# Shaping a minibinder for a Paracoccus lysozyme inhibitor domain

The surface this binder covers is a patch of β-strands and loops on a C-type lysozyme inhibitor domain-containing protein from Paracoccus. The strands present a mix of hydrophobic and polar side chains, while the loops, several of them containing glycine, expose backbone groups. The binder is a helical protein of 67 residues.

Target: MSHAQAAAVKRRACPGARPAPLWPHPPSPDLTMRPALALILLTAMPATAQPLLSWPLGPDMQAITATMACDNGSTLSVTYLNGTRDSLALLDLSDGPTIFAGVIAASGARYAAGAREWWVKGDSATLTDSMAEGDPITCTIQN

Starting binder: DFRRLEILIEKFKKSESNYYFTKIRKEVLYLLKKSKGDPKVKEKIAELTKDFKGIPRLQVKQIIKQN

This is the structural model for those sequences.
Amino acid sequence: MSHAQAAAVKRRACPGARPAPLWPHPPSPDLTMRPALALILLTAMPATAQPLLSWPLGPDMQAITATMACDNGSTLSVTYLNGTRDSLALLDLSDGPTIFAGVIAASGARYAAGAREWWVKGDSATLTDSMAEGDPITCTIQN
Amino acid sequence: DFRRLEILIEKFKKSESNYYFTKIRKEVLYLLKKSKGDPKVKEKIAELTKDFKGIPRLQVKQIIKQN
């Protein structure tokens, strides 16, 4: 799409060419419509909407995000929401973000989501699935 | 007074149980709020928790930084 080019095409061949005004050249090109068209085209790209949750946290809830390196070659982001009575681990798993609820454990910290369990102790964590045949995935904290 | 925190840390060292870490986190927050973030209190808490690993280590560092 050409910019302001139509006005520039008309040369003044007439002998009475006006001096350029001391004020800058004619009004700046109206790029608003062209950027708006580009913005419209960019916003027309298909997008996949995902549900979001907004939840008020109690004043003593502590949140922290850890990056895990897993023995299957993947990197896993885990956000822990730790309160006095309850806790969540939010895992950004390859099959989608998954909420694990904290449960009782004699050692470390254990979180469950259906048949899956995230168990954390020290720098190490294990993801298991009691309904799957595969080996547990072992991950190590990176930060 | 750091006596309660020290007792909780001794209990935590063996199993690294989240039960004891929850109590440690509450005590650290209490000590920091009571002392209004006194740097000497922060330093003592950091010394007492220096051998923590994983998420407990990260959370204590975050709490000290934020208070």

All structures and binding effects described here are computational predictions, not measurements.

The binder initially meets the target's G108 loop with the end of helix 1, the following turn and the start of helix 2. Farther along, helix 2 reaches target residues 82 to 84. Helix 4 lies against the strands, and the loop before it touches target G122 and D123.

Each variant is built from, and compared with, the best design so far, called the reference. Swaps always refer to the binder. Both chains begin with a Q62, so watch which is meant.

## Q59P and Q62E

Swapping in Q59P and Q62E sharply reduces predicted binding, and no reliable complex emerges. In the reference, both glutamines rest on target I64, and binder Q62 also hydrogen-bonds to the backbone of target A63. Proline lacks a backbone NH and may distort helix 4, while glutamate loses glutamine's side-chain hydrogen-bond donor. Either could be responsible.

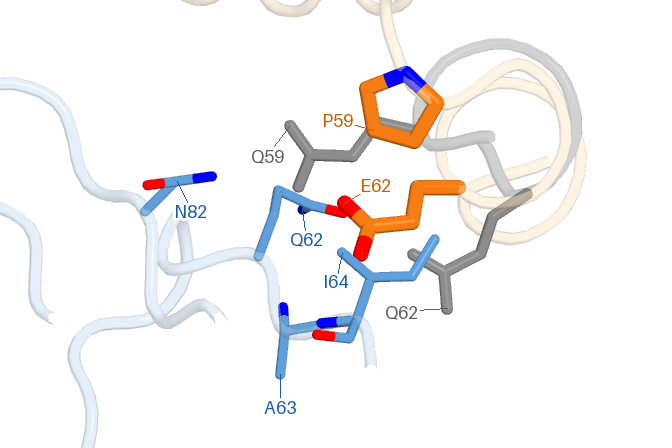
Q59P and Q62E on the reference pose near target Q62, A63, I64 and N82, with old side chains gray, new ones orange and target residues blue. Here and below, any dashes link polar atoms that lie close in one sampled model; the text goes by what most predictions agree on, which may be fewer bonds.

## E16V, R25A and Q62L

With E16V, R25A and Q62L, the modelled interface deteriorates badly, leaving the binder's position uncertain. In the reference, binder E16 lies against target K121 and hydrogen-bonds to the backbones of G108 and G122. Binder R25 reaches the backbone of target G83, and binder Q62 that of A63. None of the replacements can hydrogen-bond through its side chain, so several polar attachments are at risk together.

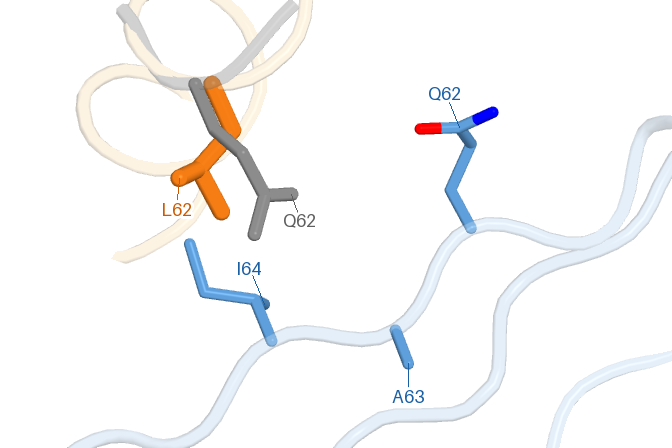
Q62L on the reference pose, beside target Q62, A63 and I64.

## N18Q and Q62L

Predicted binding is improved by N18Q and Q62L. Like the asparagine it replaces, binder Q18 contacts target A109 and makes a backbone hydrogen bond with G108, but it also hydrogen-bonds to target N82, S87 and Y111. One extra methylene apparently brings the amide within reach of this polar cluster.

Binder L62 stays against target I64 but loses the bond to A63. Elsewhere, binder Q66 gains a hydrogen bond to target Q62, and binder R25 shifts from target Q62, N82 and G83 to D60. Both swaps are carried forward into the new reference.

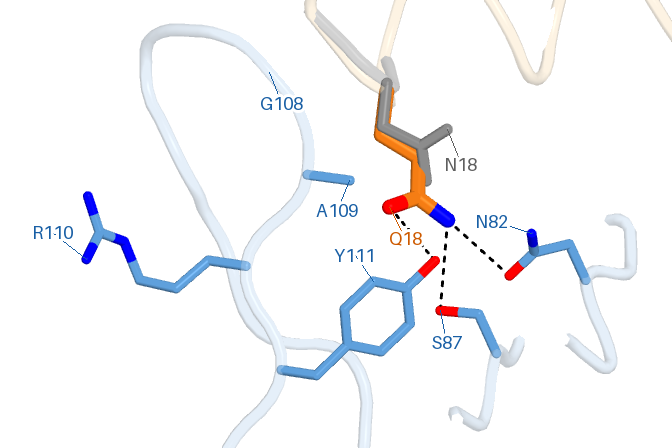
N18Q with target N82, S87, G108, A109 and Y111.

## G54M and R57D

The pair G54M and R57D greatly reduces predicted binding and yields no dependable placement. In the reference, the backbone of binder G54 hydrogen-bonds to target D123, and binder R57 bonds to the backbone of N143, the target's last residue. Methionine may not accept the loop shape that glycine allows. Aspartate is short and negative, plausibly a poor substitute for arginine near the target's C-terminus.

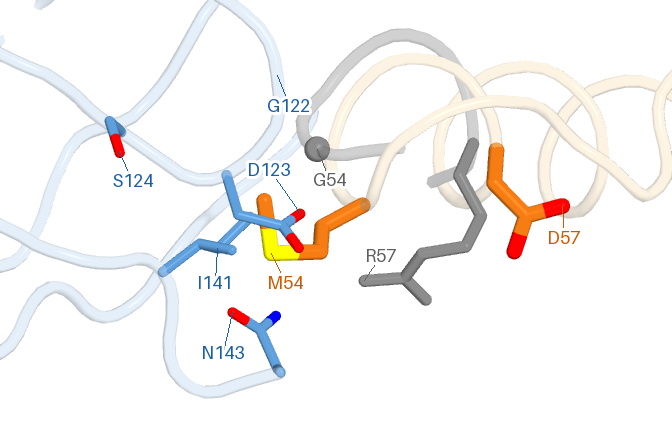
G54M and R57D on the reference pose, near target G122, D123, I141 and N143.

## S17V, R25L and L29I

The modelled interface deteriorates markedly under S17V, R25L and L29I, and the binder docks differently. Binder S17 only grazed the target's 106–108 loop, and V17 has no lasting contact. Binder R25 and L29 both lay against target D60, with the arginine bonding to its backbone. Now L25 rests on target Q62 and N82, while I29 merely brushes target Q62. Leucine seems a poor match for these polar neighbours, though the changed pose makes blame hard to assign.

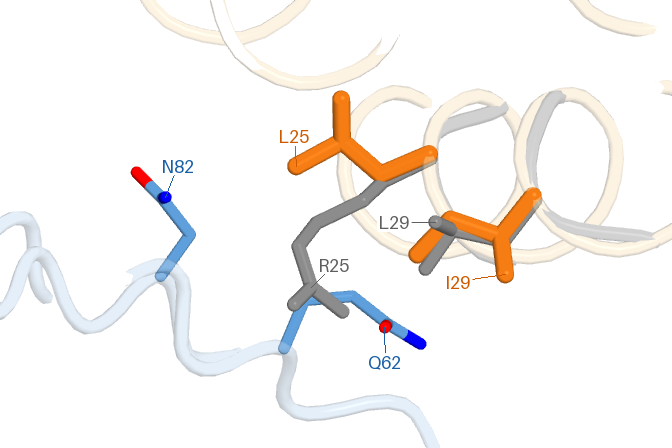
R25L and L29I near target Q62 and N82, with the old binder laid onto the new pose.

## S15E, E16L and Q18L

Combining S15E, E16L and Q18L leaves predicted binding heavily reduced, with no trustworthy docking. All three binder positions make backbone hydrogen bonds with target G108 in the reference. Backbone bonds can survive a swap, but only if the new side chains preserve the turn's shape. Leucine also cannot reproduce the bonds from binder Q18 to the polar cluster, or the negative charge of E16 beside target K121.

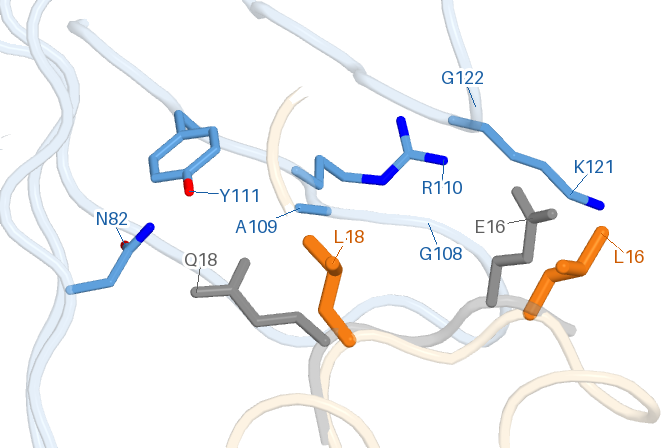
Q18L and E16L on the reference pose, with target N82, G108, Y111, K121 and G122.

## K33R and Q59S

After K33R and Q59S, predicted binding is essentially unchanged. Neither residue at binder position 33 holds a lasting target contact. Binder S59 gives up glutamine's contact with target I64, but hydrogen-bonds to target Q62 through both side chain and backbone. Binder I55 picks up I64 as L62 leaves it, R25 returns from target D60 to G83, and binder Q66 loses its bond. Gains and losses appear to balance, and the reference stays.

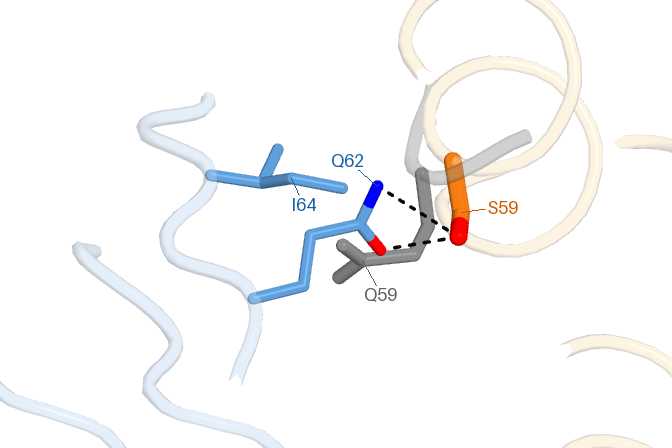
Q59S beside target Q62 and I64.

## S15T, L58A and I63F

A large reduction in predicted binding follows S15T, L58A and I63F. Binder T15 keeps serine's contacts with target S107 and G108, and F63 sits more closely against target Q62 than isoleucine did. Binder A58 still touches target I64 but no longer reaches N143. Nearby, binder R57 loses its bond to N143 and L62 leaves I64. Shrinking the leucine may loosen helix 4, and new contacts from binder R25 to target G83 and from K26 to T84 do not compensate.

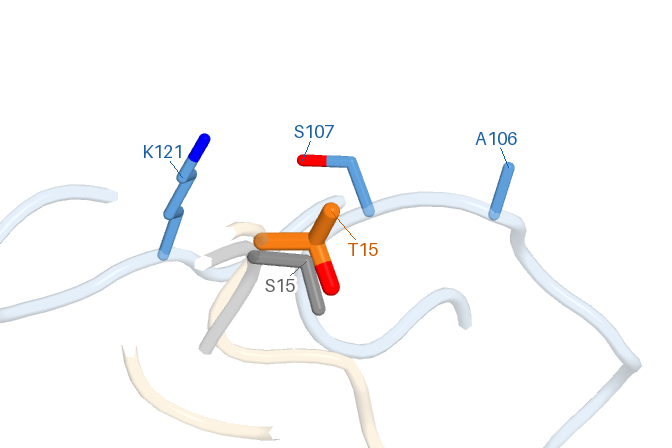
S15T near target A106, S107 and K121.

## R25L and I63L

R25L together with I63L makes the modelled interface deteriorate severely, and no credible pose remains. Binder I63 only skims target Q62 in the reference, whereas R25 hydrogen-bonds to the backbone of target D60. Every variant that removes this arginine has fared badly. That suggests a need for its long polar reach, although it has never been swapped alone.

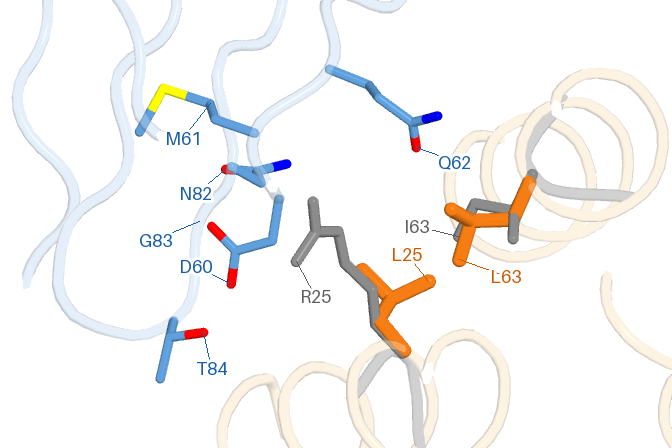
R25L and I63L on the reference pose, near target D60, Q62, N82, G83 and T84.

## S15T and L62Q

The swaps S15T and L62Q leave predicted binding about level. Binder T15 again preserves the contacts with target S107 and G108. The restored binder Q62 touches target I64 and recovers its bond to the A63 backbone, while binder R25 gains a bond to G83 and Q66 loses its own to target Q62. Since undoing Q62L costs nothing evident here, N18Q is the likelier source of the earlier improvement. The reference is retained.

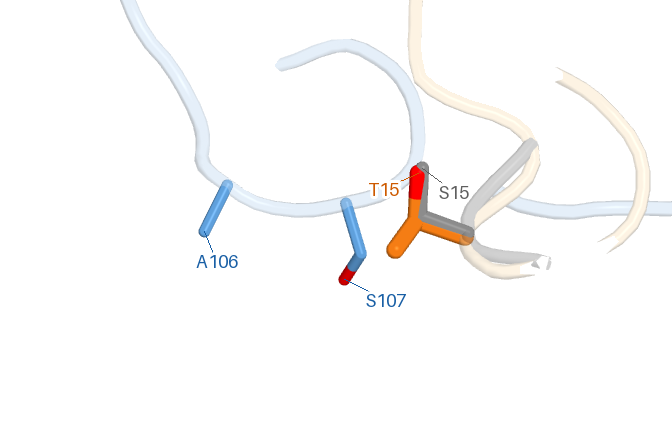
S15T beside target A106 and S107.

## S15T, K53N and L58I

Predicted binding is strongly reduced by S15T, K53N and L58I, with no well-defined complex. T15 has already been tolerated, which points toward the other swaps. In the reference, binder K53 lies against target G122, and L58 against I64 and N143. Asparagine lacks lysine's length and charge. Isoleucine is as hydrophobic as leucine, but branches closer to the backbone and may fit this spot less well.

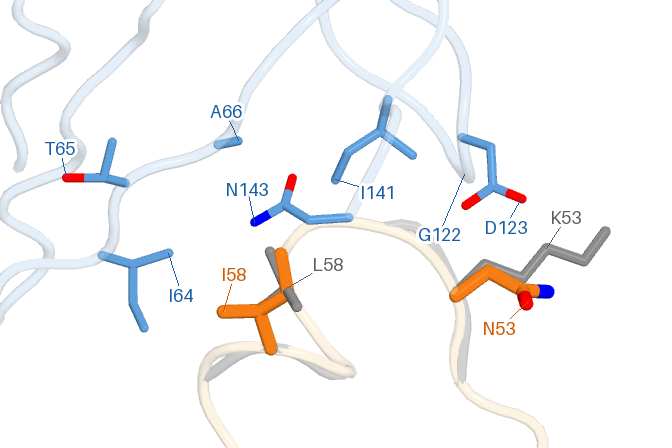
L58I and K53N on the reference pose, with target I64, G122, D123, I141 and N143.

## S15T, I55P and Q59S

The modelled interface improves with S15T, I55P and Q59S. Binder P55 keeps isoleucine's contact with target Y80 and adds V120. Proline often suits the start of a helix, where its missing NH costs little, and its ring can nestle against aromatic and aliphatic groups.

Binder T15 and S59 make the same contacts as in earlier variants. Binder K53 gains target D123, R25 moves from D60 to N82 and G83, and L58 and L62 both leave I64. S15T and Q59S each appeared in a neutral variant, so I55P is the likeliest contributor, though the combination may matter. All three enter the new reference.

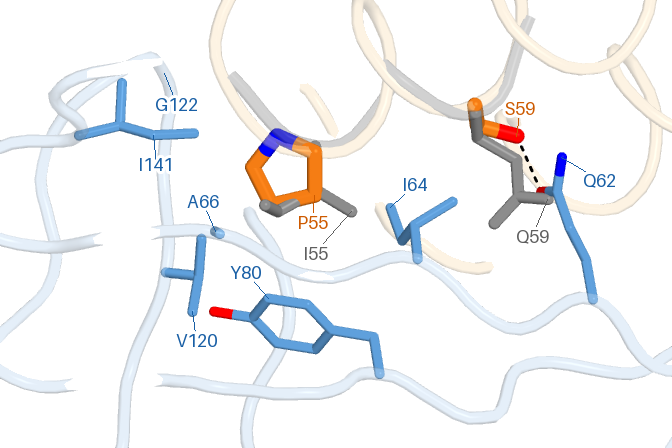
I55P and Q59S with target Q62, I64, Y80 and V120.

## T22N, K33R and L62Q

With T22N, K33R and L62Q in place, predicted binding is roughly unchanged. Binder R33 forms a salt bridge with target D60. Binder Q62 lies against target Q62, as leucine did, and adds hydrogen bonds to it and to the A63 backbone. However, binder N22 only brushes target T84, where threonine sat firmly, and Q18 loses its bond to S87. Added polar contacts do not guarantee a net gain, and these swaps are left behind.

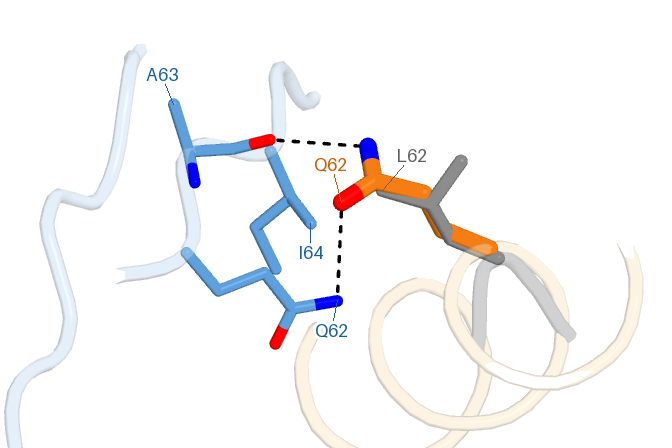
L62Q beside target Q62, A63 and I64.

## T15N, S17K and I63Q

The modelled interface deteriorates drastically with T15N, S17K and I63Q, and the binder finds no convincing placement. In the reference, binder T15 sits against the target's 106–108 loop and S17 just reaches it, so larger residues may crowd the turn. Glutamine also replaces the hydrophobic side chain of binder I63, which rests on target Q62. These effects cannot be separated.

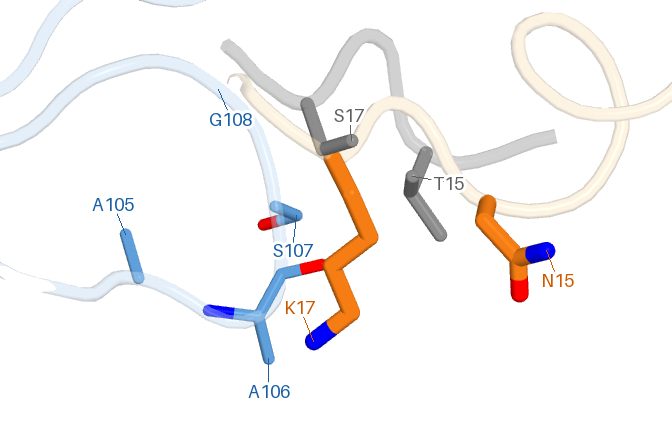
T15N and S17K on the reference pose, beside target A105, A106, S107 and G108.

## I7E and K26M

I7E and K26M reduce predicted binding steeply, leaving the docking unresolved. Neither binder position has a persistent target contact in the reference, so the contacts do not explain this result. One possibility is that a charge in place of I7 disturbs the binder's own fold.

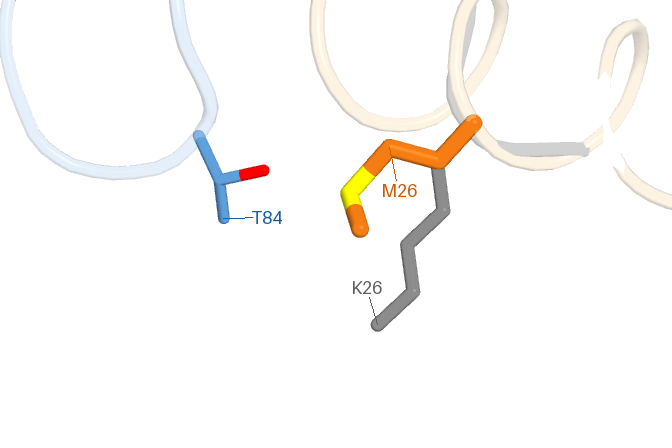
K26M on the reference pose, near target T84.

## T15A and L62I

Under T15A and L62I, predicted binding is much reduced and no pose can be trusted. In the reference, binder T15 contacts target S107 and G108, and binder L62 lies against target Q62. Alanine removes the hydroxyl shared by serine and threonine, which may support the turn. Isoleucine adds a β-branch that both tolerated residues at position 62, leucine and glutamine, lack. Either explanation remains an inference.

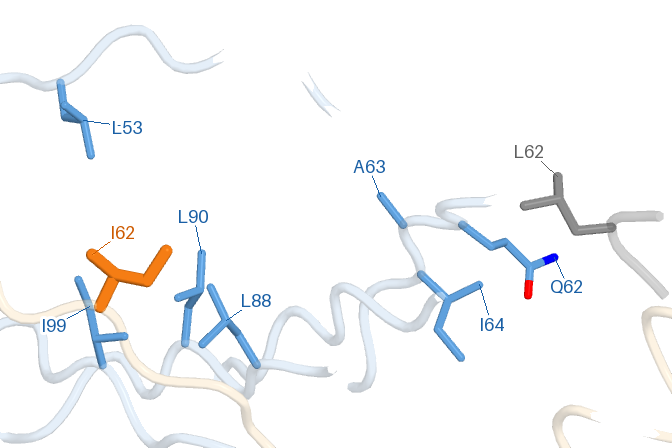
L62I on the reference pose, with target Q62, A63, I64 and L88 among its surroundings.

## What this target wants

The best design carries S15T, N18Q, I55P, Q59S and Q62L. Its predicted binding is greatly improved over the start, and its interface is modelled with confidence.

Final binder: DFRRLEILIEKFKKTESQYYFTKIRKEVLYLLKKSKGDPKVKEKIAELTKDFKGPPRLSVKLIIKQN

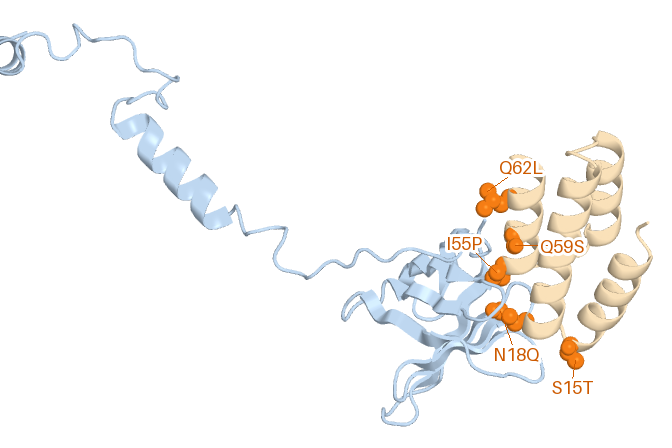
The whole final complex, with the target pale blue, the binder pale orange and side chains that differ from the start as orange spheres.

The predictions favor a binder turn that pairs its backbone with target G108, using serine or threonine at 15, glutamate at 16 beside target K121, and a small residue at 17. Glutamine at binder position 18 reaches target N82, S87 and Y111, while T22 and R25 hold the target's 82–84 stretch.

On the other side, they favor keeping binder K53 and G54 by target G122 and D123, and R57 by N143. Hydrophobic contact comes from proline at 55 against target Y80 and V120, and leucine at 58 against A66 and I141. Binder positions 59, 62 and 63 gather around target Q62, with serine or glutamine accepted at 59, leucine or glutamine at 62, and isoleucine retained at 63.

Because the swaps came in groups, the cautions are provisional. The predictions argue against hydrophobic replacements at binder positions 16, 18 and 25, crowding the turn, replacing G54 or R57, shrinking or β-branching L58, and placing proline inside helix 4 rather than at its start.